# Substitutions in a minibinder against a bacterial transcription antiterminator

The target was a bacterial transcription antiterminator, possibly a single domain of it.

Target sequence: MNISLFCNSGMSTSIMAQKLQAAYDAAGIEHLVEAYDYSSLPDVAEDTQIIILGPQIAWAQEDVERDYPDKIVLTLGIQEFGNMNGENLKSRIDELMAN

Starting binder sequence: SPREAAEDLAEAIPLIRIAVRGVPSPGRGEALYEDLVASFRAMPTREIRQKTIRDLREDAALVQ

Co-folded model of the target and the binder:
Amino acid sequence: MNISLFCNSGMSTSIMAQKLQAAYDAAGIEHLVEAYDYSSLPDVAEDTQIIILGPQIAWAQEDVERDYPDKIVLTLGIQEFGNMNGENLKSRIDELMAN
Amino acid sequence: SPREAAEDLAEAIPLIRIAVRGVPSPGRGEALYEDLVASFRAMPTREIRQKTIRDLREDAALVQ
């Protein structure tokens, strides 16, 4: 499954993607986790199932959900993004997928 | 309007500062502050900025 993280700053988002990827790799689950600039969303959305928005673009959540009603969209909190805890983010995603 | 954007930014800045104080790493908190300010300045409409300010007020209240 493809998981794509978006924000206006690529560097911090890339670190979060790496930590989330490591969490799935440690669990033996084959997911591809990549980070992108928000401007790339229209191109990336075709191949992604899960769209994760950084707190910097939290305002976009309703628009993204409207534009991509078939995708799972979640927005990282300021604390969540600042902590860079890939395992906690994995747990949040897994819980969302189970429902 | 440029004036409205400046007013909204002035309102948002103290809220962003409060919201990032909860980040346990001071360096990450400062980097996130800068990212949030830059993103706010790029917002296209007052409606989006005002929604963001409301959300920031809620986040700041939880930190305080």

All structures and changes in binding described here were predicted by computation, and none was measured.

## 1. R28D

Binder R28, in helix 2, was replaced by aspartate, reversing its charge. It had no assignable contacts, because the starting design, the first baseline, could not be placed reliably on the target. Predicted affinity fell, and the substitution was dropped. The mutant's placement was also uncertain, leaving no structural explanation.

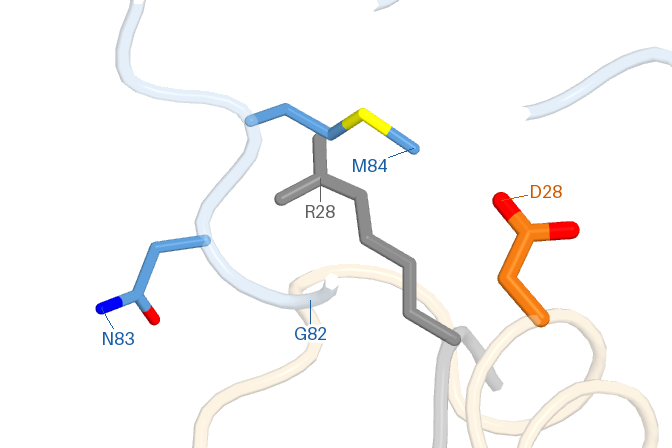
R28D near target G82, N83 and M84, with the old side chain gray, the new one orange and target residues blue. In every panel, a dashed line is a polar contact in that particular model; only those that persist from model to model count as bonds in the text.

## 2. K51R

In helix 3, binder K51, whose partners were unknown, became arginine. Predicted affinity was essentially unchanged, and the baseline stood. Exchanging one positive side chain for another did not settle how the binder docked.

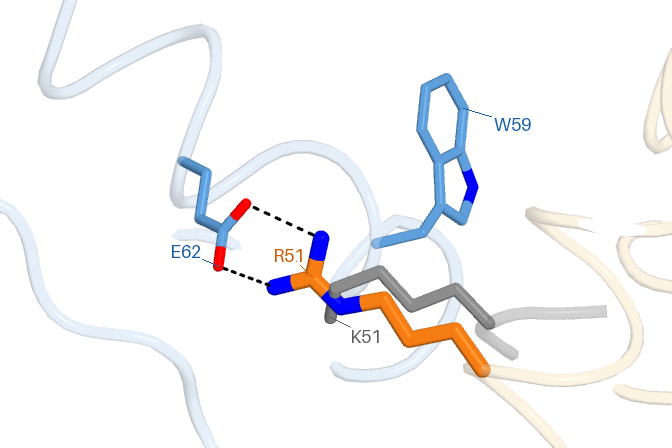
K51R with target W59 and E62.

## 3. V23M

Binder loop residue V23, also without defined contacts, was changed to the longer, unbranched methionine. The calculation disfavored this mutant, so valine stayed. No dependable binding mode emerged to show why.

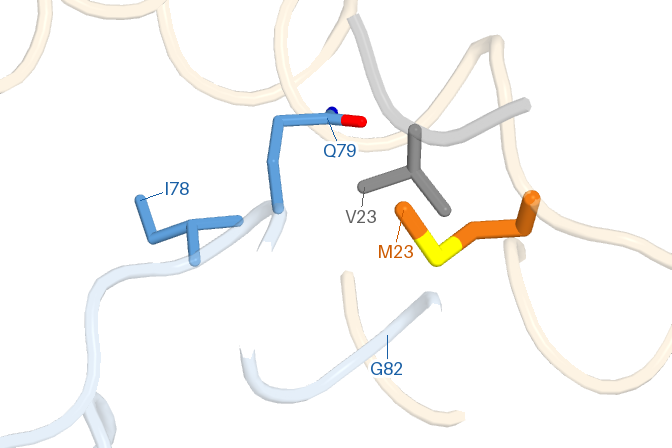
V23M beside target I78, Q79 and G82.

## 4. A19Y and G22Q

Two small residues of binder helix 1, neither with established partners, were enlarged by A19Y and G22Q. The pair was inferior by the score and was discarded. Docking remained ambiguous, and the effects of the two substitutions could not be separated.

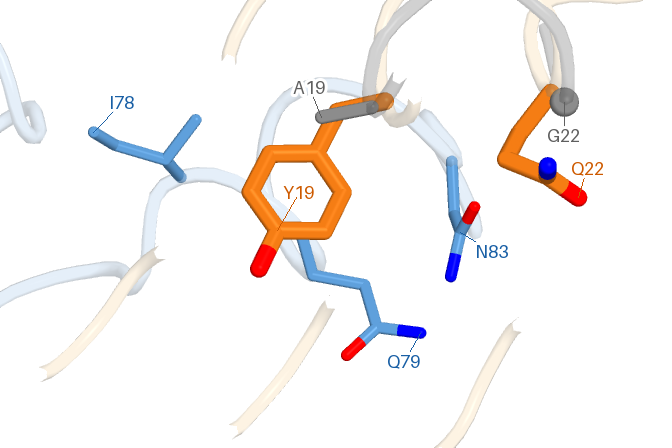
A19Y and G22Q with target I78, Q79 and N83, the old binder superimposed on the new pose.

## 5. P24E

Binder P24, a loop residue with no assignable contacts, became glutamate. Predicted affinity rose sharply, and this mutant became the baseline. The binder now had a defined placement, in which E24 lay against target N83 and hydrogen-bonded to it through its own backbone. Proline lacks an amide hydrogen and restricts the main chain, so its removal may have mattered more than the added charge.

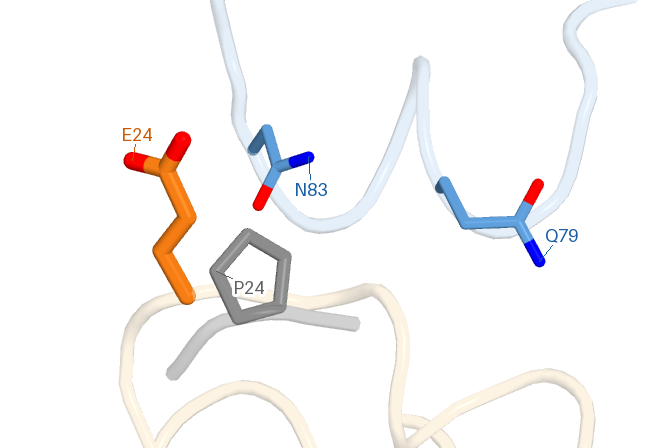
P24E with target Q79 and N83.

## 6. V63M

Near the end of helix 3, binder V63 grazed target Q79 and was replaced by methionine. The modelled interaction was about as strong as before, and valine was retained. M63 made similarly marginal contact, so the extra length apparently added nothing.

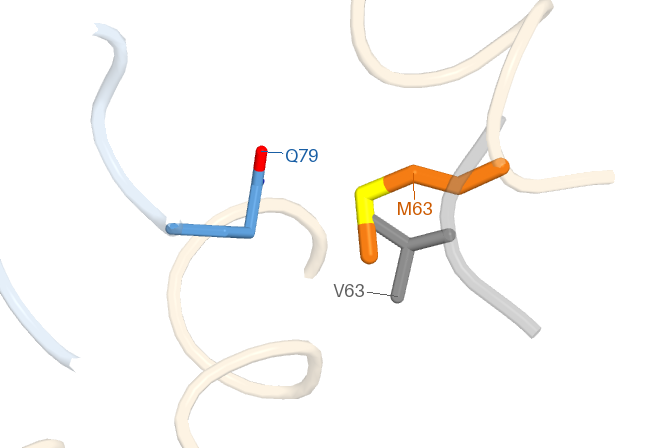
V63M beside target Q79.

## 7. L32R

Binder L32, in helix 2, rested against target I78 and F81 and was changed to arginine. Predicted affinity decreased greatly, and the mutant was set aside. It could no longer be placed reliably, probably because a charged group was poorly suited to the nonpolar patch that leucine had covered.

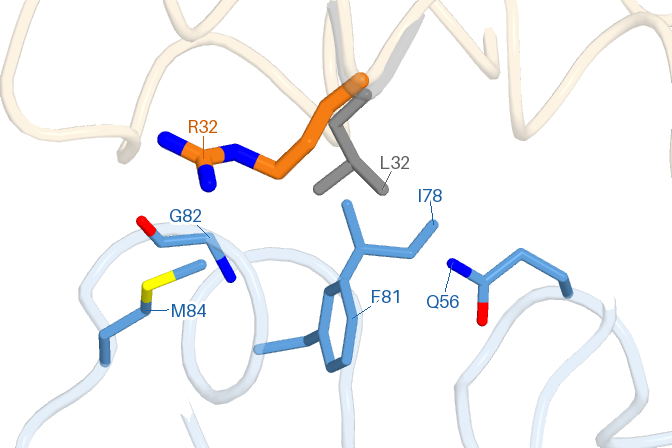
L32R overlaid on the earlier design's pose, with target Q56, I78, F81, G82 and M84.

## 8. V63A

Binder V63, in light contact with target Q79, was shortened to alanine. The modelled interaction weakened, and the baseline was kept. A63 had no persistent target contact, and the hydrogen bond from binder D59 to target Q79 disappeared. Since methionine had been tolerated, some bulk at position 63 may have helped support this edge of the interface.

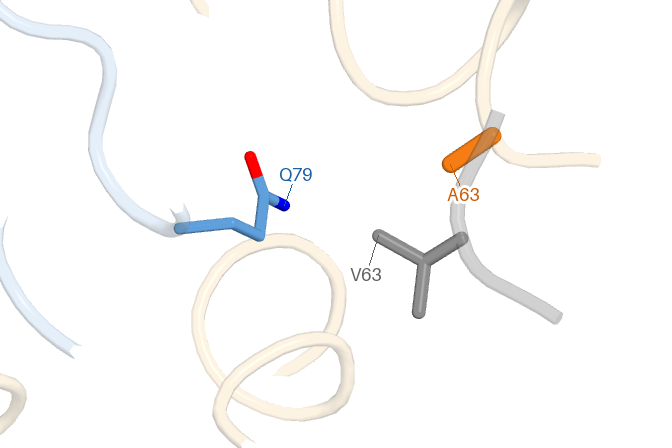
V63A with target Q79.

## 9. R28Y

In the baseline, binder R28 hydrogen-bonded to the backbone of target G82 and leaned on target M84. With tyrosine in its place, the mutant was far inferior by the score and was not kept. Y28 only brushed those residues, and binder D59 lost its hydrogen bond to target Q79. A rigid ring probably could not reproduce arginine's flexible reach to a backbone carbonyl; aspartate, disfavored earlier, also lacks that reach.

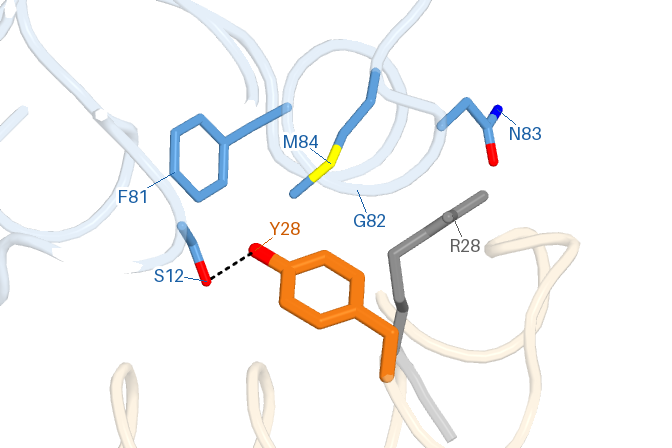
R28Y among target S12, F81, G82, N83 and M84.

## 10. V23N

Binder V23, which sat against target G82, became the similarly sized but polar asparagine. Predicted affinity fell steeply, so valine again stayed. The mutant had no well-defined binding mode. Together with V23M, this suggested that the loop needed a compact, nonpolar side chain here.

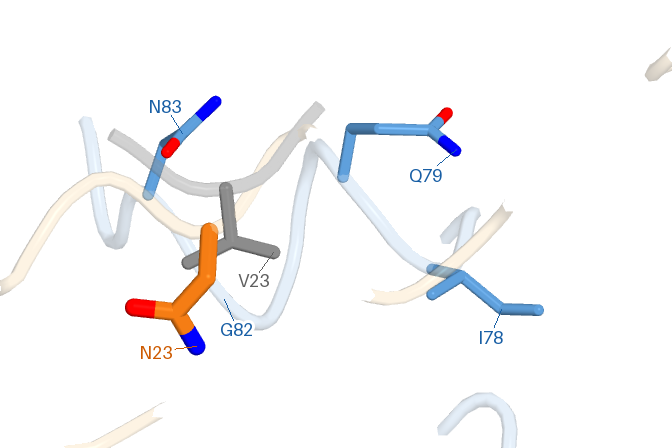
V23N overlaid on the earlier design's pose, with target I78, Q79, G82 and N83.

## 11. T52Q

Binder T52, in helix 3, only just reached target W59 and was lengthened to glutamine. Predicted affinity increased, and T52Q joined P24E in the baseline. Q52 packed against target W59 and hydrogen-bonded to the backbone of target P55 and W59, its longer side chain probably spanning a gap that threonine could not.

Along the same helix, binder K51, D55 and D59 gained contact with target W59, A58 and G77, respectively, although the D59 side chain gave up its hydrogen bond to target Q79.

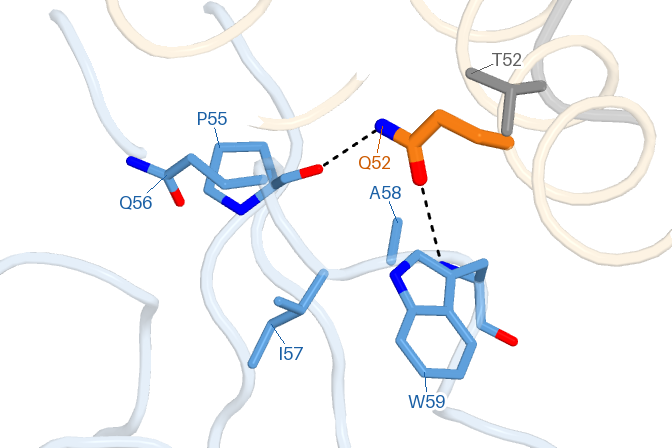
T52Q with target P55, Q56, I57, A58 and W59.

## 12. A19M and D55E

Binder A19 contacted target I78 and hydrogen-bonded through its backbone to target Q79, while binder D55 lay against target A58. They became methionine and glutamate, respectively. The calculation strongly disfavored the pair, and neither was carried forward.

Both positions kept their contacts, and M19 added packing against target Q79, but binder D59 lost its packing on target G77 and I78 and its bond to the I78 backbone. The longer side chains may have displaced helix 3, though neither was tested alone.

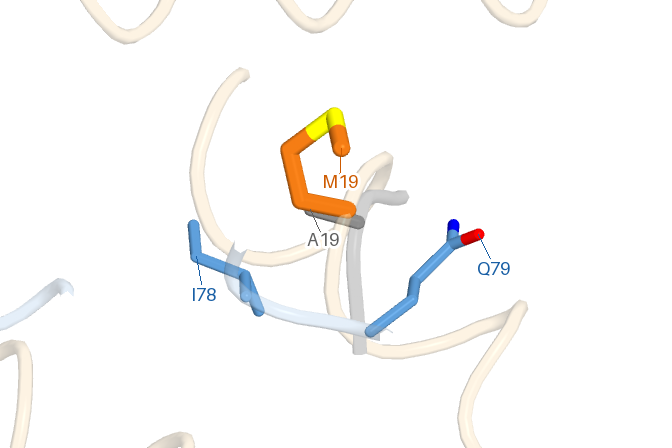
A19M beside target I78 and Q79.

## 13. G22S and V63H

Binder G22, whose backbone hydrogen-bonded to target N83, became serine, and binder V63, now packed against target Q79, became histidine. The modelled interaction became much weaker, leaving the baseline in place.

Both new residues hydrogen-bonded to target Q79, but the bond from position 22 to target N83 was gone. Binder D55 also left target A58, and binder D59 lost its contact with target G77 and its bond to the target I78 backbone. The new polar contacts apparently did not compensate.

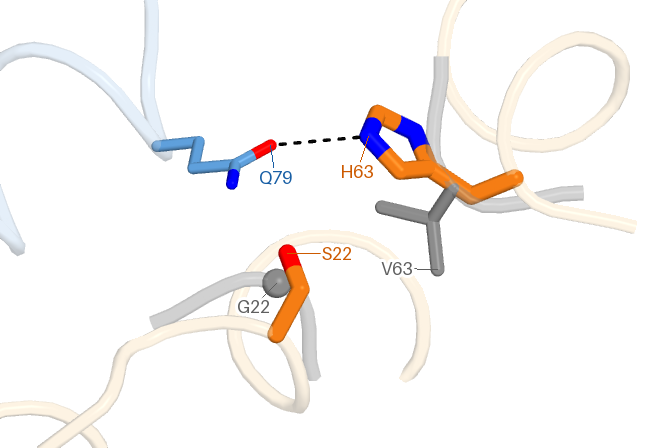
G22S and V63H with target Q79.

## 14. G22N and D59E

Binder G22, bonded to target N83, became asparagine, and binder D59 became glutamate. D59 had contacted target G77 and I78, hydrogen-bonded to the I78 backbone, and bonded through its own backbone to target Q79. A large fall in predicted affinity followed, and the pair was dropped.

N22 lost the bond to target N83 and merely skimmed target Q79, whereas E59 kept all but the Q79 bond. Packing of binder R28 on target M84 and of binder V63 on target Q79 also lapsed. Every mutant replacing G22 had been disfavored, suggesting that a side chain fitted poorly there, although each carried a second substitution.

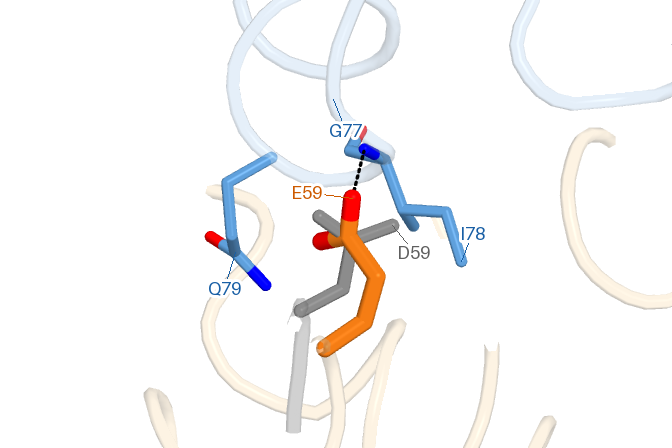
D59E with target G77, I78 and Q79.

## 15. E34A

Binder E34, in helix 2, had no lasting contact with the target and was trimmed to alanine. The calculation showed no clear preference, and glutamate was retained. A34 likewise stayed off the target, consistent with a position outside the interface. Binder D35 gained a hydrogen bond to target S9 without evident benefit.

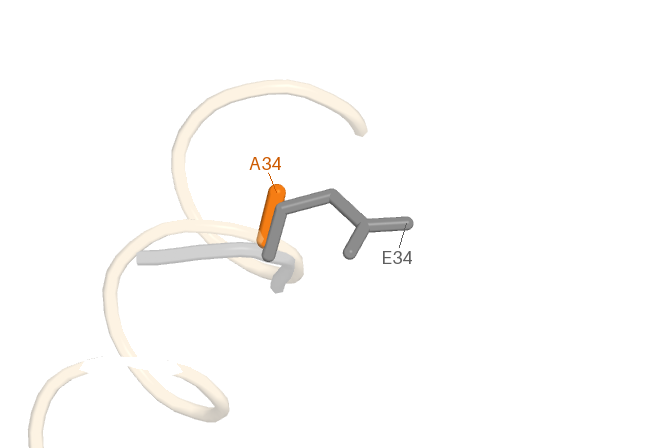
E34A, with no target residue near enough to be drawn.

## 16. D55F and D59E

In helix 3, binder D55, which touched target A58, became phenylalanine, and binder D59, which engaged target G77, I78 and Q79, became glutamate. Predicted affinity rose, and both substitutions entered the baseline.

F55 spread across target P55, A58, T75 and I78. E59 preserved the packing on target G77 and I78 and the bond to the I78 backbone. Target Q79 lost its bonds to the backbone of binder residues 19 and 59 and its packing with binder V63. Covering a largely nonpolar surface with an aromatic ring plausibly outweighed these losses, but neither substitution was isolated, so the gain belonged to the pair.

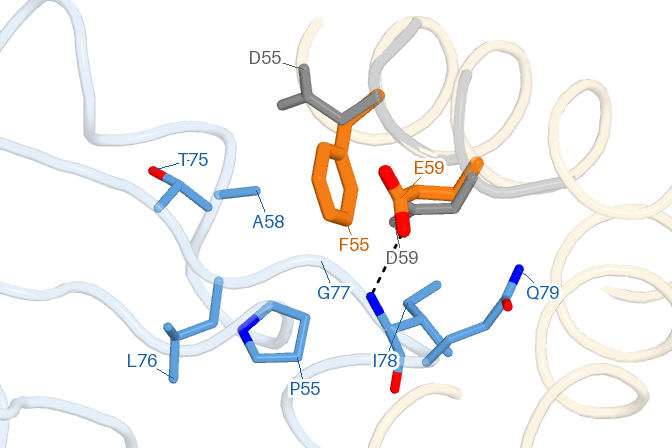
D55F and D59E with target P55, A58, T75, L76, G77, I78 and Q79.

## 17. V20L and K51R

Binder V20, in helix 1 and in slight contact with target I78, became leucine. Binder K51, which lay on target W59 and formed a salt bridge with target D63, became arginine. Predicted affinity held roughly level, and the baseline stood.

L20 packed more fully against target I78. R51 kept lysine's contacts and added a salt bridge to target E62 and a hydrogen bond to the target W59 backbone. Losses elsewhere may have cancelled these gains: binder E24 no longer rested on target N83, and binder R28 lost its bond to target G82 and its packing on target M84.

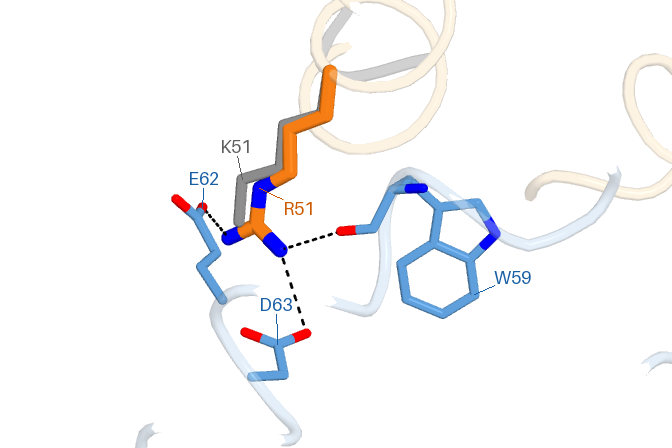
K51R with target W59, E62 and D63.

## Final design and target preferences

The best design came from mutant 16 and carried P24E, T52Q, D55F and D59E. It was far superior to the starting design by the score, and its interface was predicted with confidence.

Final binder sequence: SPREAAEDLAEAIPLIRIAVRGVESPGRGEALYEDLVASFRAMPTREIRQKQIRFLREEAALVQ

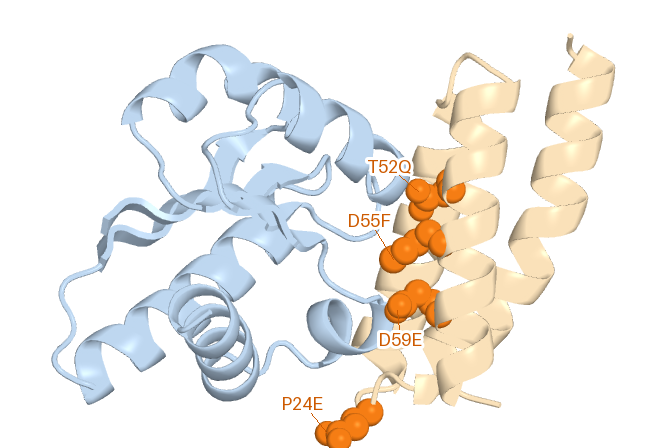
The whole final complex, with the target pale blue, the binder pale orange and side chains that differ from the start as orange spheres.

The predictions favored nonpolar cover around target I78, supplied by binder A19, L32, L36 and F55, with E59 bonding to the I78 backbone. Target W59 was flanked by binder M43, I48, K51 and Q52. There the calculation preferred a side chain at 52 long enough to hydrogen-bond to the target backbone, while a positive residue at 51 paired with target D63. Binder D35 and S39 contacted target Q56 but were never varied.

Along target G82 to M84, the predictions favored a compact nonpolar residue at binder position 23, glutamate over proline at 24, arginine at 28 and, less certainly, glycine at 22. They disfavored arginine at the nonpolar position 32, shortening V63, and both double mutants that enlarged A19. Added hydrogen bonds or salt bridges did not reliably raise predicted affinity, particularly when existing bonds to the target backbone were lost.